Scientist: The target is a glutathione S-transferase family protein from Labrys.

Target sequence: MVYTLWGEPDSGSFMVEAALAEAGQDVHLIDIDLTKDEQHNAQYLAINPLGKIPALRFNDGTTIVQSAAILLALSEEHPEARLMPAHDAPDRRHALRWLIHVAAEIYPLIELYDYPLRFAPPETHETAMRSRVRQRIRERWQLVEQAASAEGSFLLSGFSAIDLAIAAISNWAIGNEWRAKECPKLTRITETVAQRPVIAPIWRRHFGEQEN

Starting minibinder: MGRKSPLRKKADELIDGVDDKFEETKKFLKDLGDDEAFEGVDSLQKRFNRASDKVWKKVREEDARRRRQ

Here is the predicted structure of the unmutated complex.
């Protein structure tokens, strides 16, 4: 089985690439350079009309967008990878709630933080708006911190796709110093994800020490 | 979110870092109950933010330039 992943370093595609690696799956990577606006080329808009990454094409030709949906689909296709608790596991509903919290309550605010003028009039005080959005993102991560286990994974039952989402998305906007001080469990989860054998090279490519 | 230009990365680090220090200082002054000092720091933060908005304009201009390369 060969998946095709449209993505870019330091993006939500990290979560999907890491999930595939945990499932032992090969992937064909197609680079979409957001600095060159390639996400709005006609070819990519045919895949995702919103012009956002990631997108994943499955072996049967089905293409899915939305990182949380992709992670859930992969968890169903590869239950042995334990990307999510089994459908009848006692923590299944808890896991779904918190994956969706990250995907629906936090991740959309990252765009608002990065590109406030997509949402507000051109006369808006951008820095003040970014600061306010940053505080809203931090508040939502503090809820995740309170719910997380202290064991290096969000779920007490162990590694899951929630950890992948935490590691990627809490790496943005909120600041590493603040996260280390105010969210020590999320910091430990991120470190644990980054050090998993199959993820470590993927982590370095996405978030490594490459200075530009 | 994806690959950012060097200018954007630097602007994120510097502007957010300074804004964090303003917020920390304001929290400290609020906990002390020093309303006058709080208002003074808040006023400086607003001036910093207005100056920083010009930086974001330059970031958008650089991003547009890179798209044409």
């Amino acid at each position: 089985m060969v998946y095709t992943l449209w993505g870019e370093p330091d993006s939500g595609s990290f979560m999907v690439e890491a999930a595939l690696a945990e499932a032992g799956q090969d992937v064909h990577l197609i680079d979409i350079d957001l600095t060159k606006d390639e996400q709005h080329n006609a070819q990519y808009l045919a895949i995702n009309p919103l012009g956002k990454i990631p997108a994943l094409r499955f072996n049967d030709g089905t293409t899915i967008v939305q990182s949380a949906a992709i992670l859930l689909a992969l968890s169903e296709e590869h239950p042995e990878a334990r990307l999510m608790p089994a459908h009848d596991a006692p923590d299944r509903r808890h896991a779904l709630r918190w994956l969706i919290h990250v995907a629906a309550e936090i991740y959309p605010l990252i765009e608002l933080y990065d590109y406030p003028l997509r949402f507000a009039p051109p006369e808006t005080h951008e820095t003040a708006m970014r600061s306010r959005v940053r505080q809203r993102i931090r508040e939502r991560w503090q809820l995740v911190e309170q719910a997380a286990s202290a064991e290096g994974s969000f779920l007490l039952s162990g590694f899951s796709a929630i950890d992948l989402a935490i590691a990627a998305i809490s790496n943005w906007a909120i600041g590493n110093e603040w996260r280390a001080k105010e969210c020590p469990k999320l910091t430990r989860i991120t470190e644990t994800v980054a050090q998993r054998p199959v993820i470590a090279p993927i982590w370095r490519r996405h978030f490594g020490e490459q200075e530009n | 979110m994806g690959r950012k230009s060097p200018l954007r990365k630097k602007a994120d680090e510097l502007i957010d870092g300074v804004d964090d220090k303003f917020e920390e200082t304001k929290k400290f002054l609020k906990d002390l109950g020093d309303d006058e000092a709080f208002e003074g720091v808040d006023s400086l933060q607003k001036r910093f933010n207005r100056a920083s908005d010009k930086v974001w304009k330059k970031v958008r201009e650089e991003d547009a330039r890179r798209r044409r390369q």

Colleague: Every structure and binding outcome here is predicted from a model of the interface, not measured.

Scientist: The first mutant is N49I+D53R. Binder N49 and D53 both hydrogen-bond to target T127, and D53 also meets target H125 and the E126 backbone. Could these swaps cost some grip?

Colleague: Yes, the predicted grip loosens. I49 rests against target H125, T127 and A128, and R53 against E123 and H125. Both lose their hydrogen bonds, which probably matters, though neither swap is isolated.

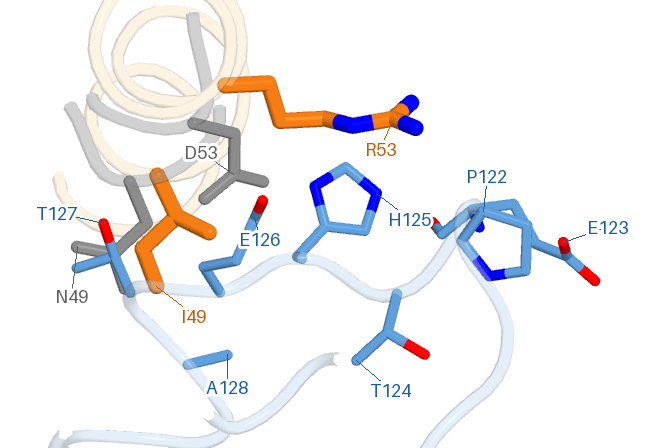
N49I+D53R near target H125, E126 and T127, with old side chains gray, new ones orange and target residues blue. Only one of the repeated predictions is pictured each time, with dashes for its possible hydrogen bonds; the text goes by what most predictions agree on, which may be fewer bonds.

Scientist: In the second helix, binder R60 lies against target L117 and forms a salt bridge with E126. K9 only grazes target Q210. Does K9Y+R60V raise, lower or preserve binding?

Colleague: It lowers predicted binding sharply, and no reliable pose emerges. Valine lacks arginine's reach and charge, a plausible cause, but K9Y may contribute.

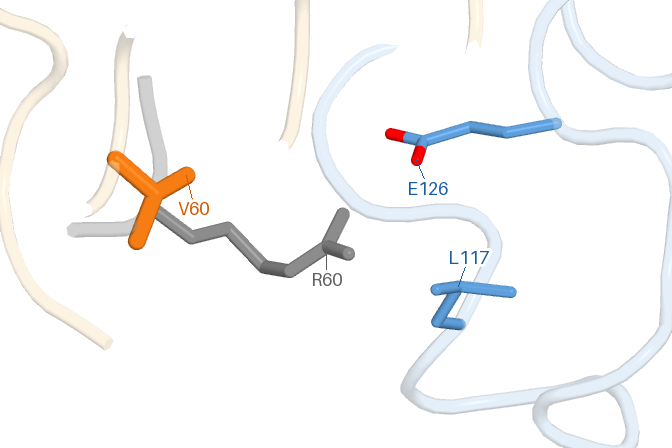
R60V beside target L117 and E126.

Scientist: R3, in the binder's opening loop, pairs with target D31 and D33 and contacts E8 and T35. Binder D20 pairs with target R134 and R138. Is R3Y+D20G better, worse or a tie?

Colleague: Far worse in the prediction, with the binder's placement uncertain. Neither replacement can form salt bridges, and glycine may also weaken the first helix. Either swap could be responsible.

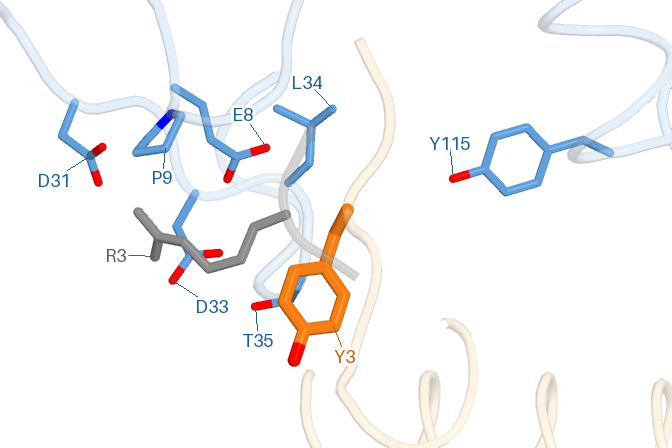
R3Y, laid onto the earlier design's pose, near target E8, D31, D33 and T35.

Scientist: Take D53N alone, at the binder aspartate that hydrogen-bonds to target T127 and the backbone of E126 and T127. Is it a better binder than the baseline?

Colleague: No, it's predicted to be poorer. N53 keeps the backbone bonds but loses the one to the threonine side chain. The charged carboxylate is probably a better acceptor for this cluster of donors than a neutral amide.

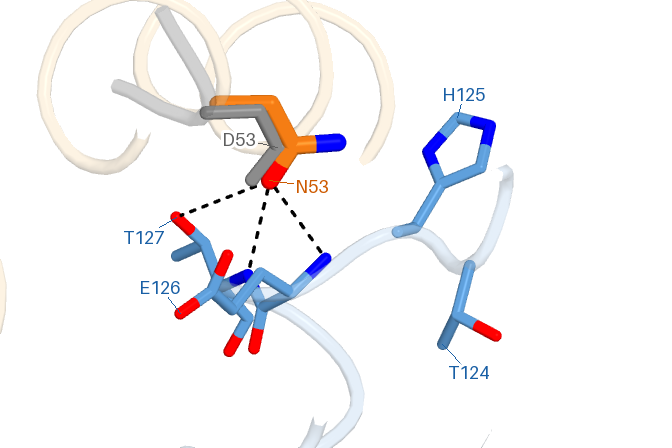
D53N beside target H125, E126 and T127.

Scientist: D53N+D63P changes that same aspartate along with binder D63, which just brushes target T35. What does that do to binding?

Colleague: Predicted binding weakens. Of its hydrogen bonds, position 53 keeps only the one to the target's E126 backbone, and P63 has no lasting contact. Proline can disturb a helix, but D53N already does harm alone.

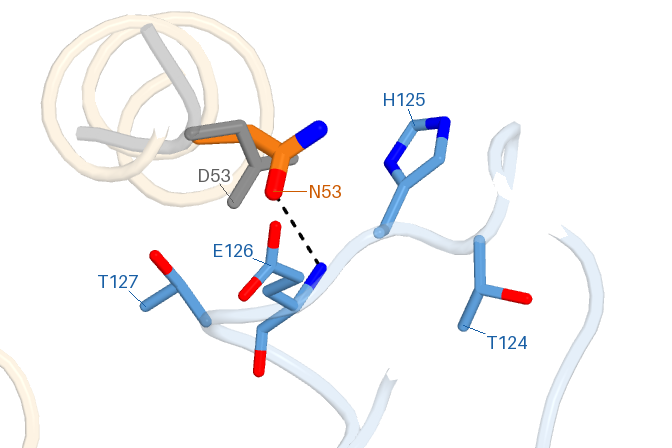
D53N, from D53N+D63P, near target H125, E126 and T127.

Scientist: Binder P6 sits against target N212, and R50 against target H125. Could P6N+R50N loosen the grip?

Colleague: No, the modelled grip stays about the same. N6 has no stable partner and N50 scarcely reaches H125, while binder R8 gains contact with target Y115. The old contacts seem dispensable. The starting design remains the baseline.

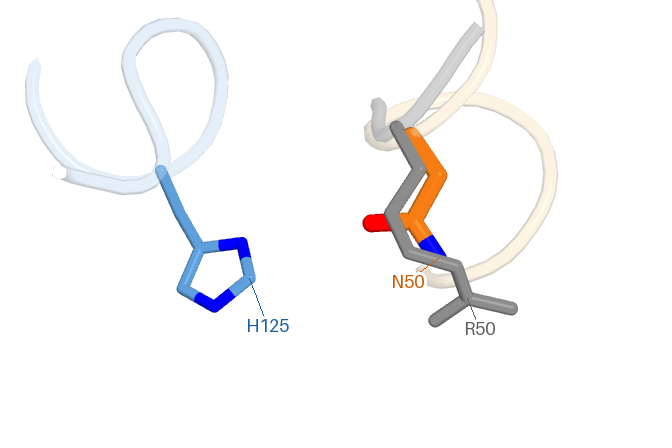
R50N beside target H125.

Scientist: Binder D16 hydrogen-bonds to target Y113 and forms salt bridges with R130 and R134. Binder S52 rests on target T127. Does D16N+S52A raise, lower or preserve binding?

Colleague: It raises predicted binding and becomes the baseline. N16 gives up the salt bridges but keeps the Y113 bond and touches R134, while A52 still meets T127. A neutral amide may be cheaper to bury, and alanine favors a helix, but the credit can't be divided.

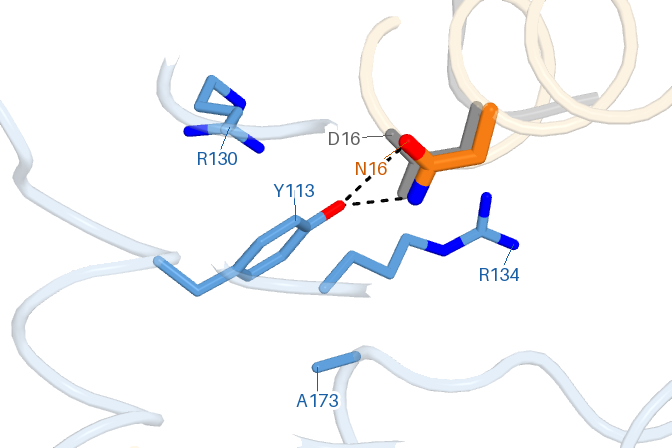
D16N among target Y113, R130 and R134.

Scientist: How would you tag R60K, at the binder arginine spanning target L117 and E126: better, worse or tie?

Colleague: Worse, by a large predicted margin. K60 retains the E126 salt bridge but loses L117, and the binder's opening loop sheds some contacts. Positive charge is apparently not enough. Arginine's reach and flat guanidinium group may let it serve both partners.

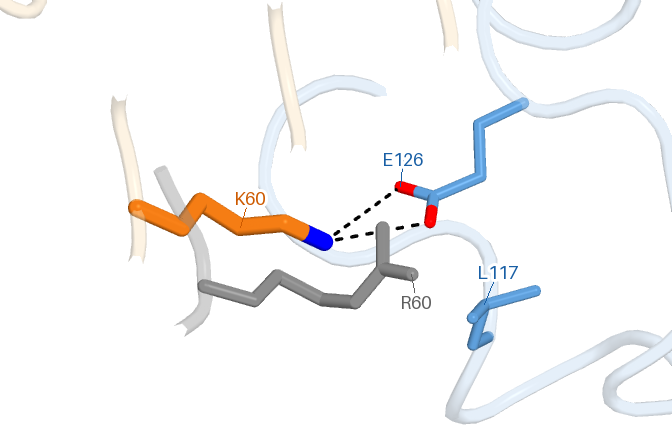
R60K beside target L117 and E126.

Scientist: Binder K4 forms a salt bridge with target D114, and binder D19 hydrogen-bonds to target S131. Does K4M+D19E bind better than the baseline?

Colleague: No, it's modelled as poorer. E19 keeps the S131 bond and reaches target T127, but M4 finds no lasting partner. Binder R3 picks up D114, and the loop loses backbone bonds to target E8 and D10. That rearrangement may be the cost, though D19E can't be excluded.

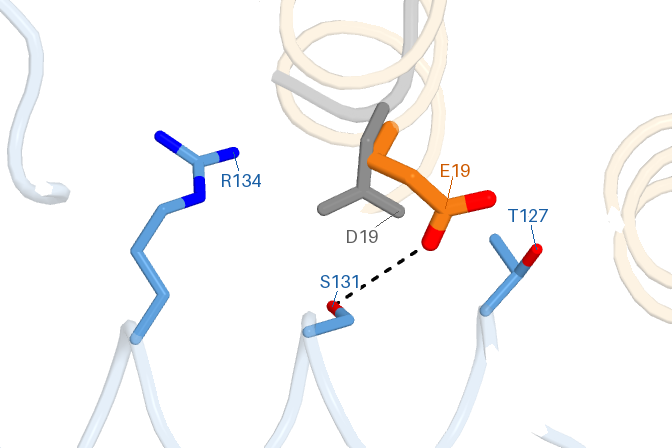
D19E near target T127, S131 and R134.

Scientist: Binder W56 lies against target E126 and R130. What consequence does W56E have?

Colleague: Predicted binding becomes much weaker. E56 gains a salt bridge with R130 and a hydrogen bond to target T127, but puts a negative charge beside E126. That repulsion and the loss of the broad ring probably outweigh the gains.

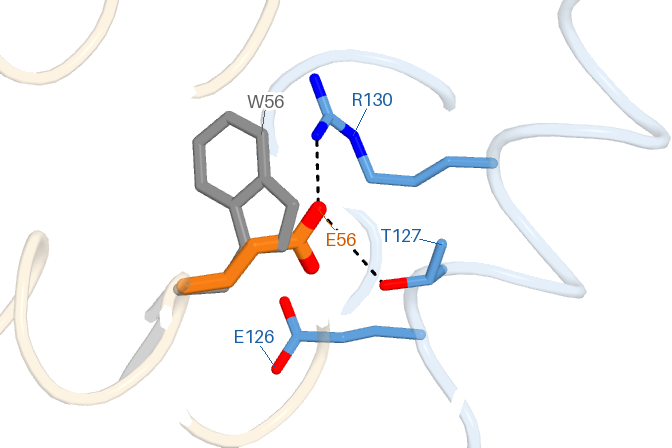
W56E among target E126, T127 and R130.

Scientist: On this baseline, binder M1 touches target E111, and R60 still spans L117 and E126. Could M1L+R60Q cost some grip?

Colleague: Yes, the computed grip loosens. L1 settles against target Y107 and I110. Q60 hydrogen-bonds to E126 but loses the salt bridge and L117. Losing L117 is shared with R60K, though the contacts don't explain why this mutant suffers less.

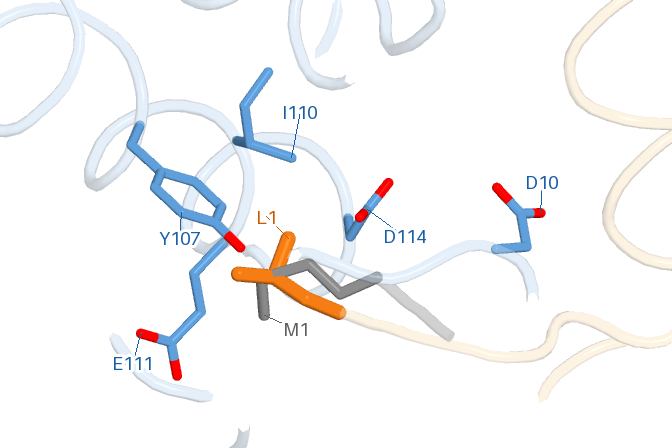
M1L near target Y107, I110 and E111.

Scientist: Binder N49 rests on target T127, and R67 on target K36 and D37. Does N49D+R67A raise, lower or preserve binding?

Colleague: It raises predicted binding, and both swaps join the baseline. D49 still meets T127, while A67 only skims target T35, K36 and D37. Removing a positive charge near K36 might help, but the contacts offer no clear explanation.

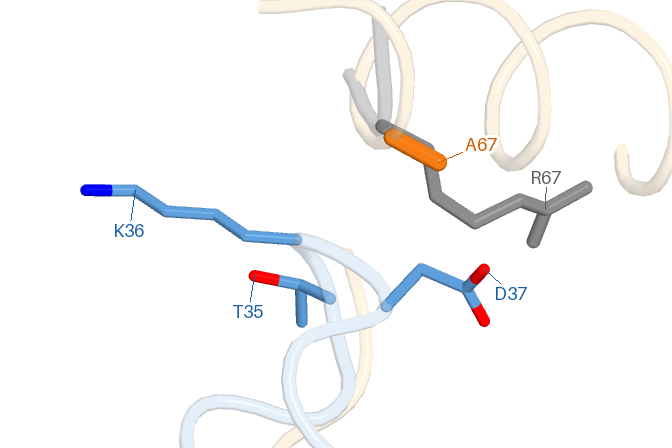
R67A beside target T35, K36 and D37.

Scientist: Binder E23, in the first helix, hardly reaches target S131. Is E23L better, worse or a tie?

Colleague: Better in the prediction, so it becomes the baseline. L23 lies against target Q135, and binder N16 gains a hydrogen bond to target R134. Leucine probably covers the nonpolar stretch of the glutamine side chain, where glutamate offered little.

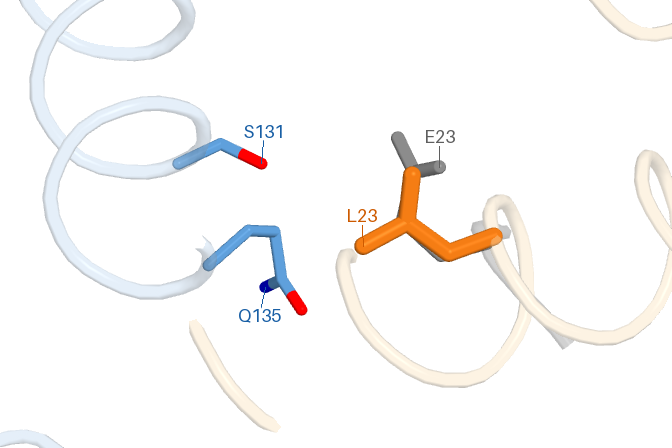
E23L near target S131 and Q135.

Scientist: Binder M1 now nestles against target Y107, I110 and W172, with a backbone bond to D114. Binder D49 touches target T127. Is M1G+D49N a better binder?

Colleague: No, they're predicted to be on par, and the baseline stays. G1 makes only glancing contacts, and N49 still touches T127. Unless the swaps offset each other, neither the methionine nor the charge at 49 matters much.

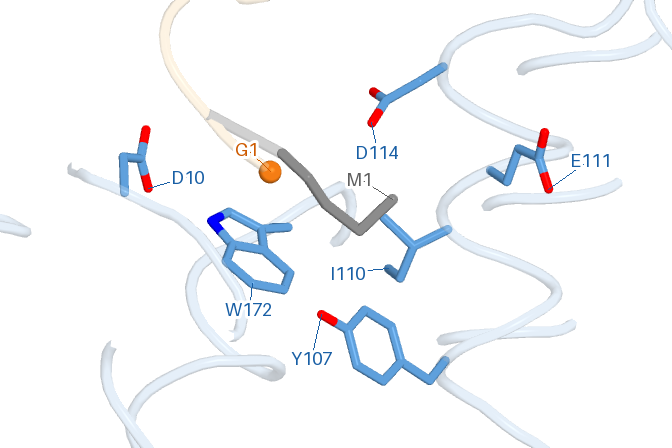
M1G near target Y107, I110, D114 and W172.

Scientist: Binder I15 only grazes target T127. What does I15T do to binding?

Colleague: Predicted binding is essentially unchanged, so the swap isn't kept. T15 has no stable target contact. Binder N16 loses its bond to target R134, while binder R8 regains target Y115. Position 15 seems peripheral.

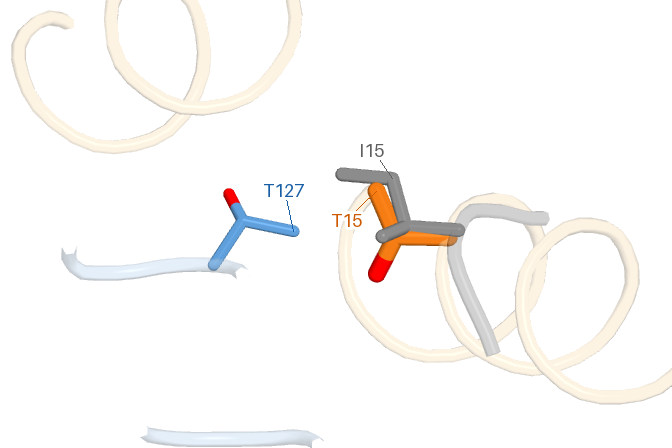
I15T near target T127.

Scientist: Which design comes out best overall?

Colleague: The one carrying D16N+E23L+N49D+S52A+R67A. It is predicted to bind far better than the start, with a confidently modelled interface.

Its sequence is: MGRKSPLRKKADELINGVDDKFLETKKFLKDLGDDEAFEGVDSLQKRFDRAADKVWKKVREEDARRARQ

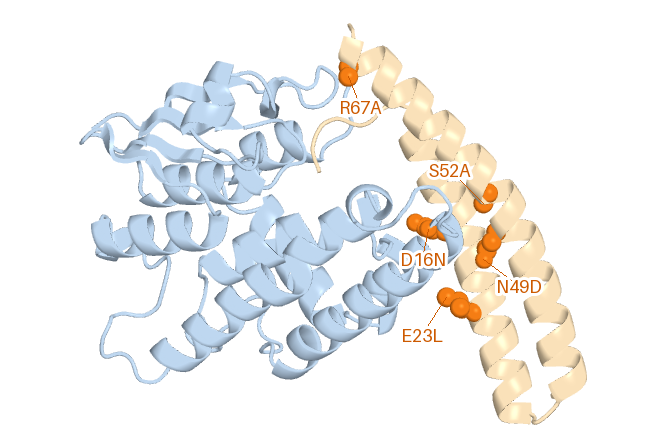
The whole final complex, with the target pale blue, the binder pale orange and side chains that differ from the start as orange spheres.

Scientist: What does this target want from a binder?

Colleague: The predictions most clearly favor three residues on the binder's second helix. D53 accepts hydrogen bonds from target E126 and T127, W56 lays a large aromatic ring against E126 and R130, and R60 links L117 with E126.

On the first helix, they favor leucine at 23 against target Q135. The best design also has polar N16 bonding to target Y113 and R134, and acidic D19 and D20 facing S131, R134 and R138. In the opening loop, basic R3 and K4 meet target E8, D31, D33 and D114. Those positions were changed only in pairs, so their individual worth is less certain, as is that of the alanines at 52 and 67. Binder positions 1, 6, 15, 49 and 50 appear more tolerant.

The predictions argue against removing the carboxylate at 53, putting an acid at 56 or shortening the arginine at 60. Even conservative swaps such as D53N and R60K weaken modelled binding.